# Reading the interface of a minibinder against phosphomannomutase

The target is phosphomannomutase from Pseudomonadota, possibly a single domain of it.

Target sequence: MALTRRRGNPALEIFKAYDIRGIVDHTLTETTVQQIGHAVASDTLACQSDTVIVGRDGRLSGPRLVSALCDGIRAGGCDVVDIGMVATPCTYFASHHLNIGSAISVTGSHNPPEYNGLKIMVDGETLFGERIQRLRQRIETGELEHGMATTDKQILSRTT

Starting binder sequence: GRIFEVLELPSKNDPNKTDAFLFDLTPDEPRHAMIGKENVERALLSPDGRAVVLLKDGRISSLPASSL

A model of the two together, with the target as the first chain:
Amino acid sequence: MALTRRRGNPALEIFKAYDIRGIVDHTLTETTVQQIGHAVASDTLACQSDTVIVGRDGRLSGPRLVSALCDGIRAGGCDVVDIGMVATPCTYFASHHLNIGSAISVTGSHNPPEYNGLKIMVDGETLFGERIQRLRQRIETGELEHGMATTDKQILSRTT
Amino acid sequence: GRIFEVLELPSKNDPNKTDAFLFDLTPDEPRHAMIGKENVERALLSPDGRAVVLLKDGRISSLPASSL
């Protein structure tokens, strides 16, 4: 029985102490980011919330990673509020202002240009340590919620 | 210099309406203020970063970003 990382699972090294971070198209791919969005949606539903705010910085990989991220969030059954290109503190403010406890900032921070990353909030708190590893574990074990795509569900999306 | 950002969000009481905020990101702890409530059509930072142009209630106005 294999206990190793399955093919298609995210690289372990991207799950850092305070965020998720990797080299775009290598350790941090659209597939991986979609899986992370799905895991965050699953955590969000477990906290009895159904919406995730998404913001990004100006890196060239940002738009396509955000698109993949949002696809994952929706697959988990959560709505997306896309607030566009804003600094991470603005994304956290949006979370508090809208009383939406889940938010993700897609940002490369100070890393070289080939990097990007995700800073994640769930239930009003920034994820770190074991809570980041829990996202990885959901992906690896398939402990992921699946949303019912109903015609009555309205998805909130704002760009700035 | 100073670093400002404008943010548009759905209003809490009516998600079909828009609130606007101005952020000063210069300090380690960012400061912000609401610059328009509910009937904001657009809020933009001028190209030189010194003024906010606000389109609200069908009218255009501006205020200095430094007024925050």

Every structure and outcome here comes from computed predictions, and none from measurement.

## 1. Glu5Leu

Can you tell me whether Glu5Leu, in the binder's first strand, damages the interface? Yes, predicted binding suffers.

Glu5 lies against the target's Val86, Ala87 and Cys90 and hydrogen-bonds to the Ala87 backbone. Leucine reaches target Val86, Cys90 and Thr159, but its side chain cannot form that bond. The binder shifts, separating its Leu7 from target Ile83, and new contacts elsewhere apparently fail to compensate. The starting design remains the incumbent, our best so far.

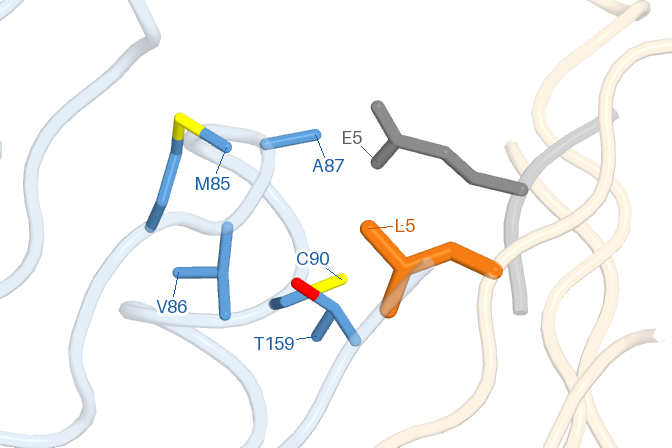
Glu5Leu beside target Val86, Ala87 and Cys90, with the old side chain gray, the new one orange and target residues blue. Here and below, any dashes link polar atoms that lie close in one sampled model; the description keeps to bonds found in a majority of the models.

## 2. Phe21Tyr and His32Trp

Are Phe21Tyr and His32Trp, in the second and third strands, likely to hurt the interaction? Yes, they are predicted to hurt it badly.

Both original residues rest on target Phe93, and the binder's Phe21 also meets target His97. With an added hydroxyl and a larger ring, the binder can no longer be placed reliably. Crowding against this helical surface is plausible, though we cannot say which mutation is responsible.

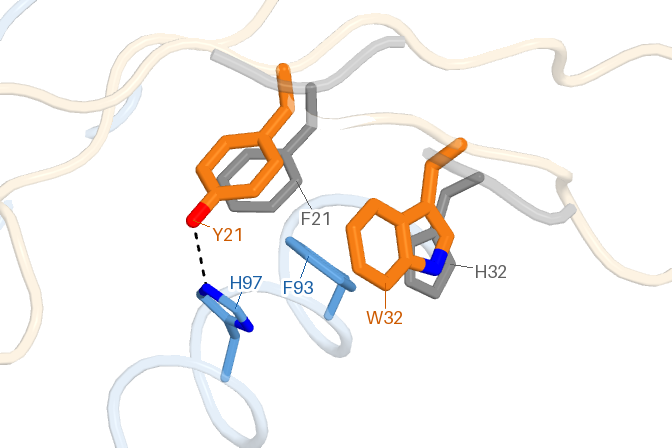
Phe21Tyr and His32Trp with target Phe93 and His97.

## 3. Glu5Gln

Would Glu5Gln be a gain or a loss for binding? Neither one, according to the prediction.

Glutamine has nearly the shape of glutamate without its charge. It keeps the hydrogen bond to the target's Ala87 backbone and still touches Val86 and Cys90. In this design, then, hydrogen bonding seems to matter more than negative charge. The incumbent stays.

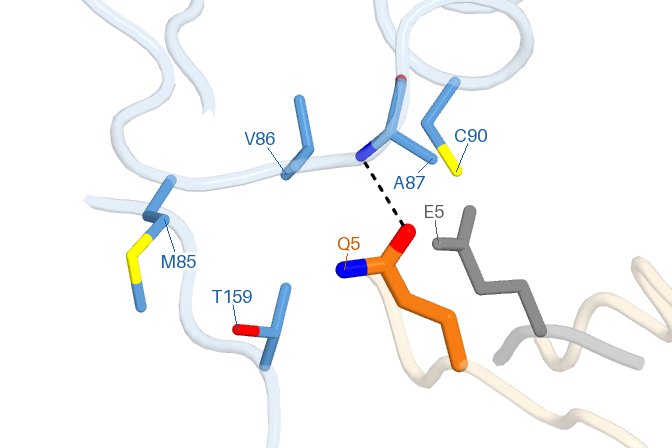
Glu5Gln near target Val86, Ala87 and Cys90.

## 4. Glu5Ala and Leu9Ala

Do Glu5Ala and Leu9Ala, both in the first strand, damage the interface? Yes, modelled binding suffers greatly.

The binder's Leu9 normally nestles among target Ile83, Phe93, Ala94 and His97, while its Glu5 supplies the bond to Ala87. A methyl group is unlikely to replace either, and no dependable binding arrangement emerges. Because both are trimmed at once, the cost of losing Leu9 alone is unknown.

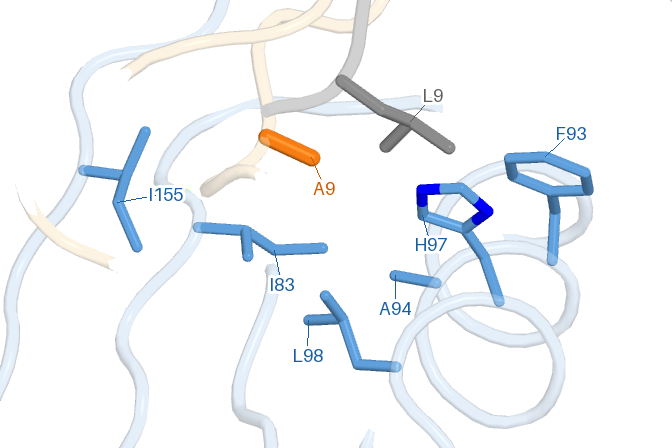
Leu9Ala among target Ile83, Phe93, Ala94 and His97.

## 5. Glu5Phe

Could you say whether Glu5Phe is likely to hurt the interaction? Yes, it is expected to hurt.

Phenylalanine offers a broad nonpolar surface but nothing to replace glutamate's hydrogen bond to target Ala87. The binder's placement becomes uncertain, so we cannot inspect new contacts. Together with leucine, it suggests that this target loop prefers a polar partner.

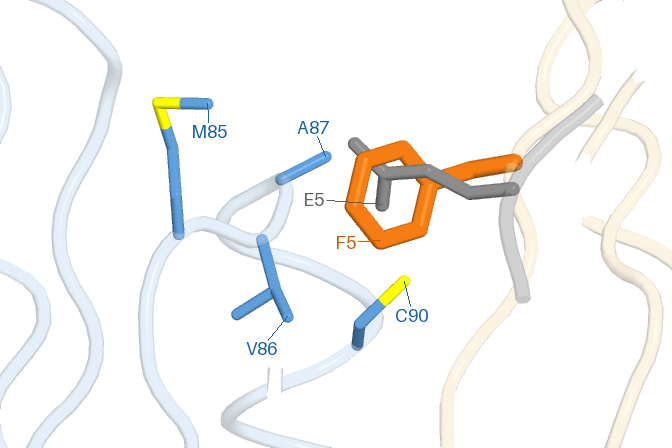
Glu5Phe alongside target Met85, Val86, Ala87 and Cys90.

## 6. Glu5Asp and His32Glu

Would Glu5Asp with His32Glu be a gain or a loss? A predicted gain.

Aspartate, one carbon shorter than glutamate, keeps the bond to the target's Ala87 backbone and the contact with Cys90 while letting go of Val86. Binder Glu32 leans on target Phe93 as histidine did, and binder Leu25 now meets target Pro89. A shorter side chain may hold the hydrogen bond with less loss of freedom, but either mutation could account for the improvement. Both enter the new incumbent.

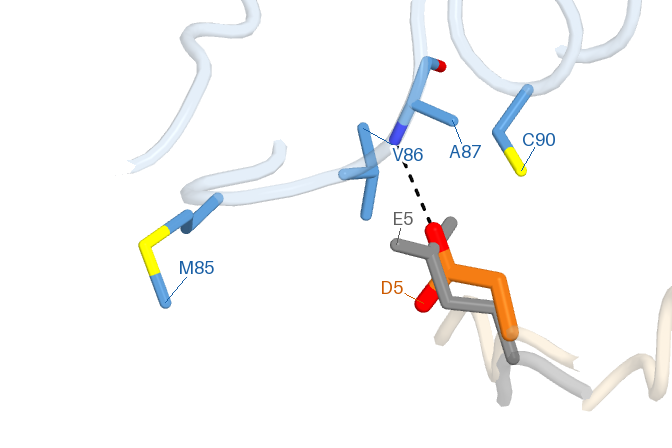
Glu5Asp with target Val86, Ala87 and Cys90.

## 7. Pro15Asp and Pro30Met

Would you say that Pro15Asp and Pro30Met, both in binder loops, damage the interface? Yes, computed binding falls sharply.

Pro15 has no consistent partner on the target, whereas Pro30 sits against target Pro89. The candidate has no trustworthy bound position. Proline restricts the backbone, so these replacements may loosen the loops as well as disturb a contact, though their effects cannot be separated.

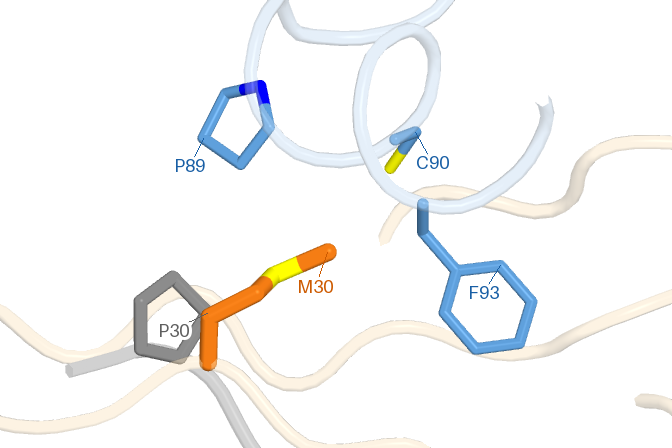
Pro30Met, overlaid on the earlier pose, near target Pro89, Cys90 and Phe93.

## 8. Asp5Leu and Phe21Asn

Should we expect Asp5Leu and Phe21Asn to hurt the interaction? Yes, the predicted harm is severe.

Leucine removes the group that bonds to target Ala87, and asparagine removes the ring that lies against target Phe93 and His97. How this candidate would sit is unclear. Each site plausibly receives the chemistry better suited to the other.

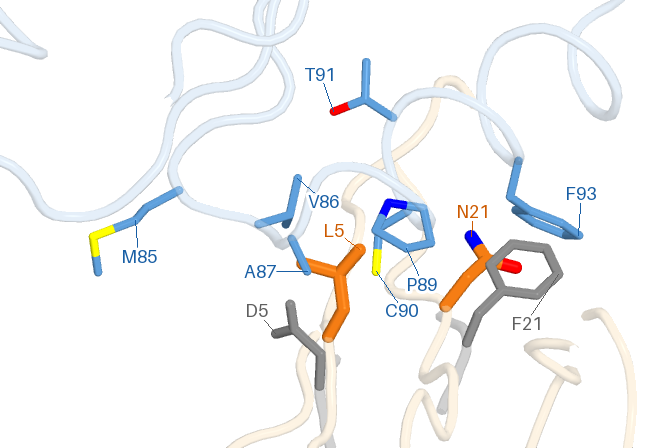
Asp5Leu and Phe21Asn, superimposed on the earlier pose, with target Ala87, Cys90 and Phe93.

## 9. Pro10Trp and Glu32Tyr

Is Pro10Trp in the first strand, together with Glu32Tyr in the third, a gain or a loss? A large loss in predicted binding.

Pro10 only grazes target Leu98, while tryptophan spreads across Val81, Leu98, Leu156 and Arg158. Tyrosine keeps glutamate's contact with target Phe93. These contacts do not explain the decline, and they remind us that touching more of the target need not improve a design.

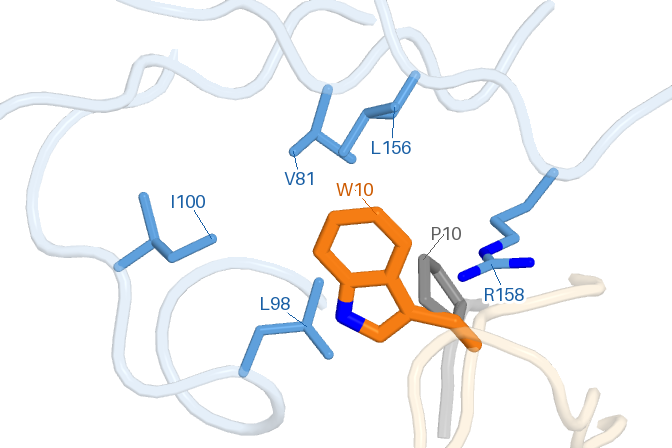
Pro10Trp amid target Val81, Leu98, Leu156 and Arg158.

## 10. Leu25Glu

Does Leu25Glu, in a binder loop, damage the interface? Yes, binding is predicted to suffer heavily.

Leu25 rests against the nonpolar ring of target Pro89. With glutamate there, the model finds no convincing fit. A likely reason is that a carboxylate would have to shed water against a surface offering little in return.

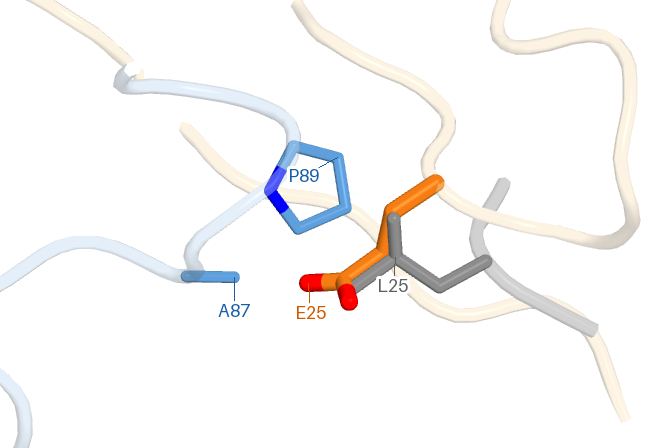
Leu25Glu next to target Ala87 and Pro89.

## 11. Asp5Gln

Is Asp5Gln likely to hurt the interaction? Yes, and by a wide margin in the prediction.

Glutamine keeps the target's Ala87 and Cys90 as partners, touches Val86 and adds a bond to the Met85 backbone. Yet the binder moves, and its Leu7 leaves target Phe93. Recall that glutamine is an even trade for glutamate in the starting design. Here it replaces aspartate, with Glu32 present, and its extra length may cost packing further along the strand.

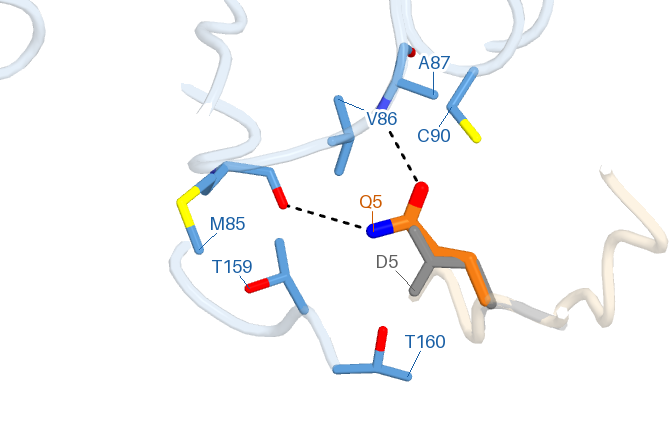
Asp5Gln with target Met85, Val86, Ala87 and Cys90, the old binder overlaid on the new pose.

## 12. Asp5Trp and Glu32Val

Would Asp5Trp with Glu32Val bring a gain or a loss? A steep loss, as modelled.

Tryptophan contacts target Val86 and Cys90 but lacks aspartate's bond to Ala87. Valine, like glutamate before it, touches target Phe93. The binder is displaced, and its Leu7 parts from target Ile83 and Phe93. Bulk at position 5 may be prying the strand away, although valine could contribute.

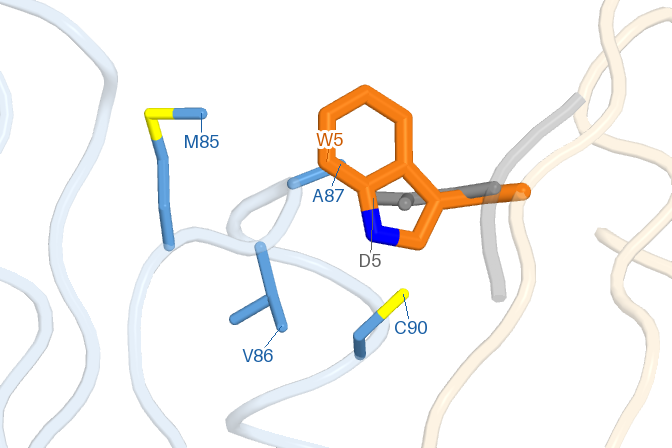
Asp5Trp beside target Val86, Ala87 and Cys90.

## 13. Asp5Tyr

Can you tell whether Asp5Tyr alone damages the interface? Yes, expected binding is far poorer.

Aspartate's compact fit at target Ala87 and Cys90 gives way to a complex too uncertain to interpret. This time a single mutation is responsible. Tyrosine can form hydrogen bonds, but its hydroxyl sits at the far end of a rigid ring, probably out of position to do aspartate's job.

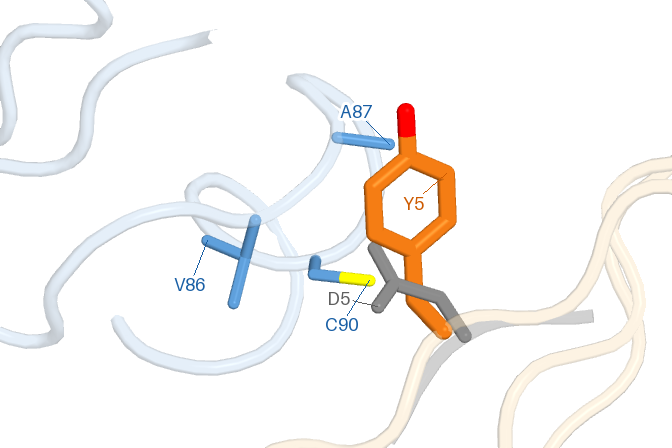
Asp5Tyr, laid over the earlier pose, near target Val86, Ala87 and Cys90.

## 14. Phe23Leu and Leu44Ala

Are Phe23Leu and Leu44Ala, in the second and fourth strands, likely to hurt the interaction? No, they are actually predicted to help.

Leucine preserves phenylalanine's contacts with target Cys90 and Phe93, while position 44 has no lasting target contact before or after. Binder Pro10 gains target Val81 and binder Leu25 gains Cys90, although binder Pro30 loses target Pro89. The smaller residue at 23 may let its neighbors settle closer, but an indirect effect of Ala44 remains possible. Both mutations join the incumbent.

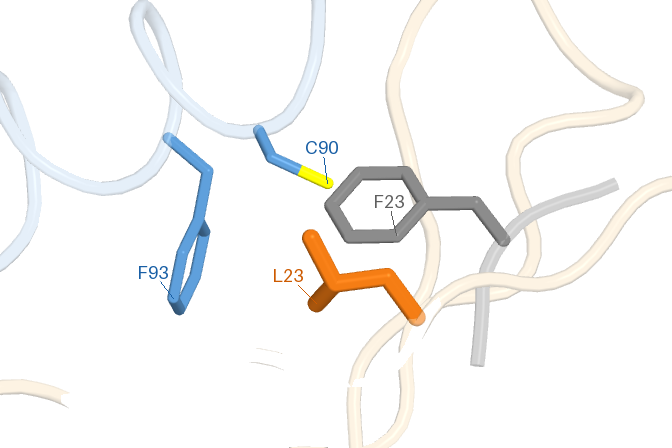
Phe23Leu with target Cys90 and Phe93.

## 15. Val6Arg

Would Val6Arg, in the first strand, be a gain or a loss? A major predicted loss.

Val6 merely brushes target Val86, yet with arginine the binder has no well-defined place on the target. So faint a contact hardly explains the result. Valine favors strand structure, and a long, charged replacement might unsettle the segment carrying the binder's Asp5 and Leu7.

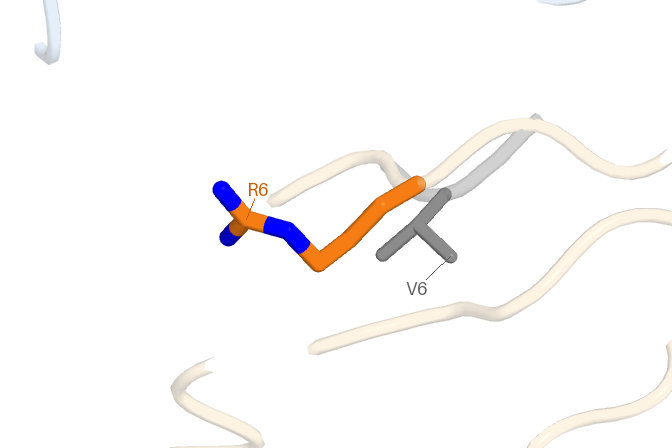
Val6Arg, with no target residue near enough to be drawn.

## 16. Lys12Leu and Asn16Asp

Do the loop mutations Lys12Leu and Asn16Asp damage the interface? Yes, computed binding weakens.

Lys12 lies along target His97 and hydrogen-bonds to its backbone. Leucine touches target His97 and Leu98 but cannot supply that bond. Position 16 loses a glancing contact with target Gln154, and binder Leu25 slips from target Cys90. The missing hydrogen bond is a reasonable suspect, though the pair does not isolate it.

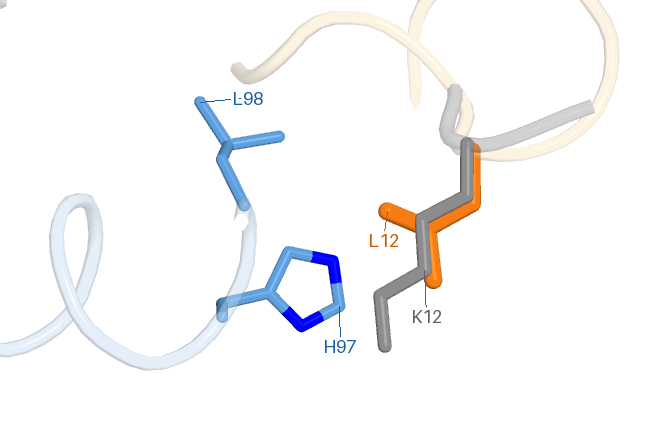
Lys12Leu alongside target His97 and Leu98.

## 17. Lys12Thr and Arg42His

Could you tell me whether Lys12Thr, with Arg42His in the fourth strand, is likely to hurt? Yes, the modelled interaction is much worse.

Threonine only skims target His97 and Leu98, without lysine's backbone bond, and binder Leu25 again loses target Cys90. Neither residue at 42 engages the target consistently. Threonine is polar but probably too short to stand in for lysine, although Arg42His may do indirect harm.

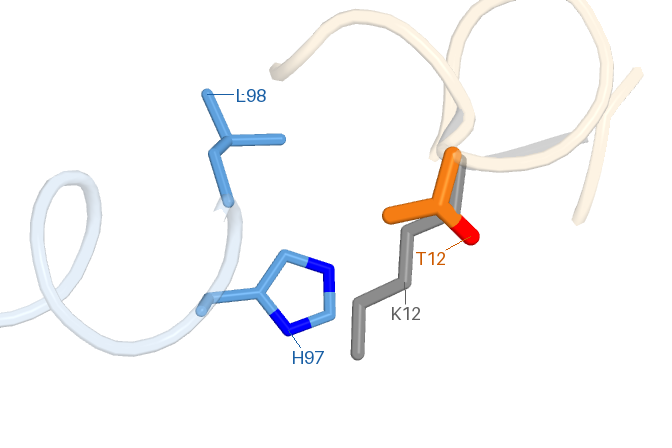
Lys12Thr near target His97 and Leu98.

## 18. Leu25Glu

Now that the incumbent carries Leu23 and Ala44, would Leu25Glu be a gain or a loss? A loss, the prediction says.

Leucine here covers target Pro89 and Cys90, whereas glutamate scarcely reaches Ala87 and Pro89. The binder repositions, bringing its Pro10 against target Ile155 but breaking the bond from its Asp5 to target Ala87. Glutamate fares poorly in both designs, supporting the inference that this patch prefers a nonpolar partner.

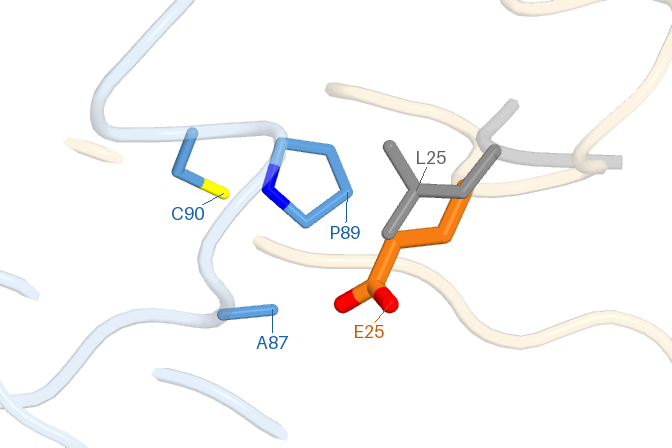
Leu25Glu beside target Ala87, Pro89 and Cys90.

## 19. Leu7Val

Would you say that Leu7Val, in the first strand, damages the interface? No, predicted binding benefits.

Leucine contacts target Ile83, Cys90 and Phe93. Valine keeps Ile83 and Phe93 and exchanges Cys90 for Val86. Its compact side chain, branched close to the backbone, suits a strand and may fit more neatly against the target's nonpolar loop residues. This candidate becomes the incumbent.

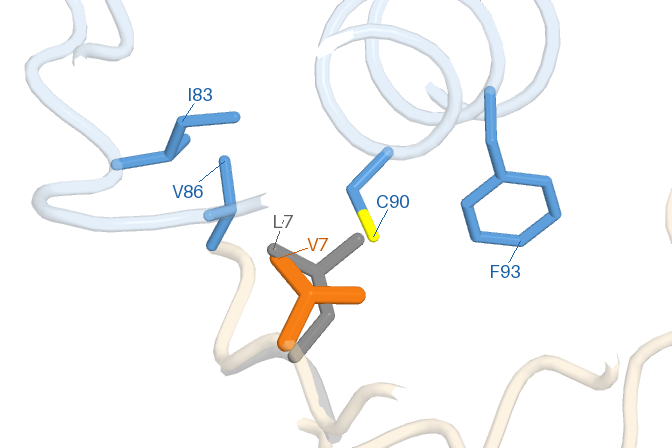
Leu7Val among target Ile83, Val86, Cys90 and Phe93.

## What the target wants from a binder

The best design overall carries Glu5Asp, Leu7Val, Phe23Leu, His32Glu and Leu44Ala. It is predicted to be far better than the start, and its interface is modelled with confidence.

Final binder sequence: GRIFDVVELPSKNDPNKTDAFLLDLTPDEPREAMIGKENVERAALSPDGRAVVLLKDGRISSLPASSL

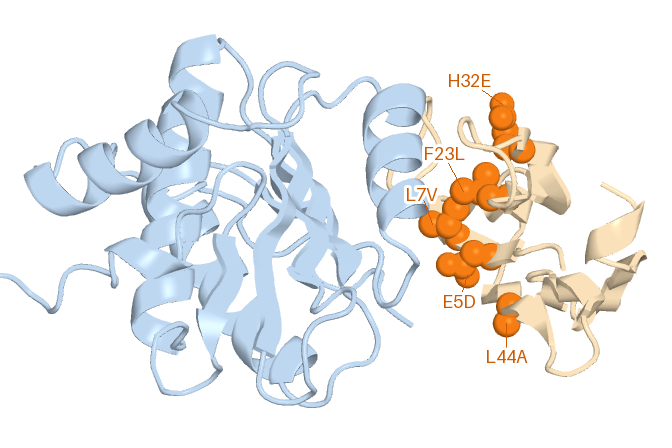
The whole final complex, with the target pale blue, the binder pale orange and side chains that differ from the start as orange spheres.

The predictions favor a largely nonpolar binder sheet laid over the target's Phe93, which is touched by binder Val7, Leu9, Phe21, Leu23 and Glu32. Moderate size serves well here, with valine preferred to leucine at 7. Leucine at 9 and 23, phenylalanine at 21 and glutamate at 32 are supported only by paired mutations. Around this center, binder Pro10 meets target Val81 and Leu98, and binder Leu25 gives target Pro89 a nonpolar partner.

They also favor hydrogen bonds to the target's backbone on either side of that patch: a short aspartate at binder position 5 for Ala87 and, less certainly, a long lysine at 12 for His97.

The clearest things to avoid are nonpolar or aromatic residues at binder position 5, glutamine in place of that aspartate, arginine at 6 and glutamate at 25. Paired mutations also caution against large aromatics at 10 and 32 and against replacing the loop prolines at 15 and 30. Overall, the predictions favor compact side chains that preserve both the backbone hydrogen bonds and the packing around the target's Phe93.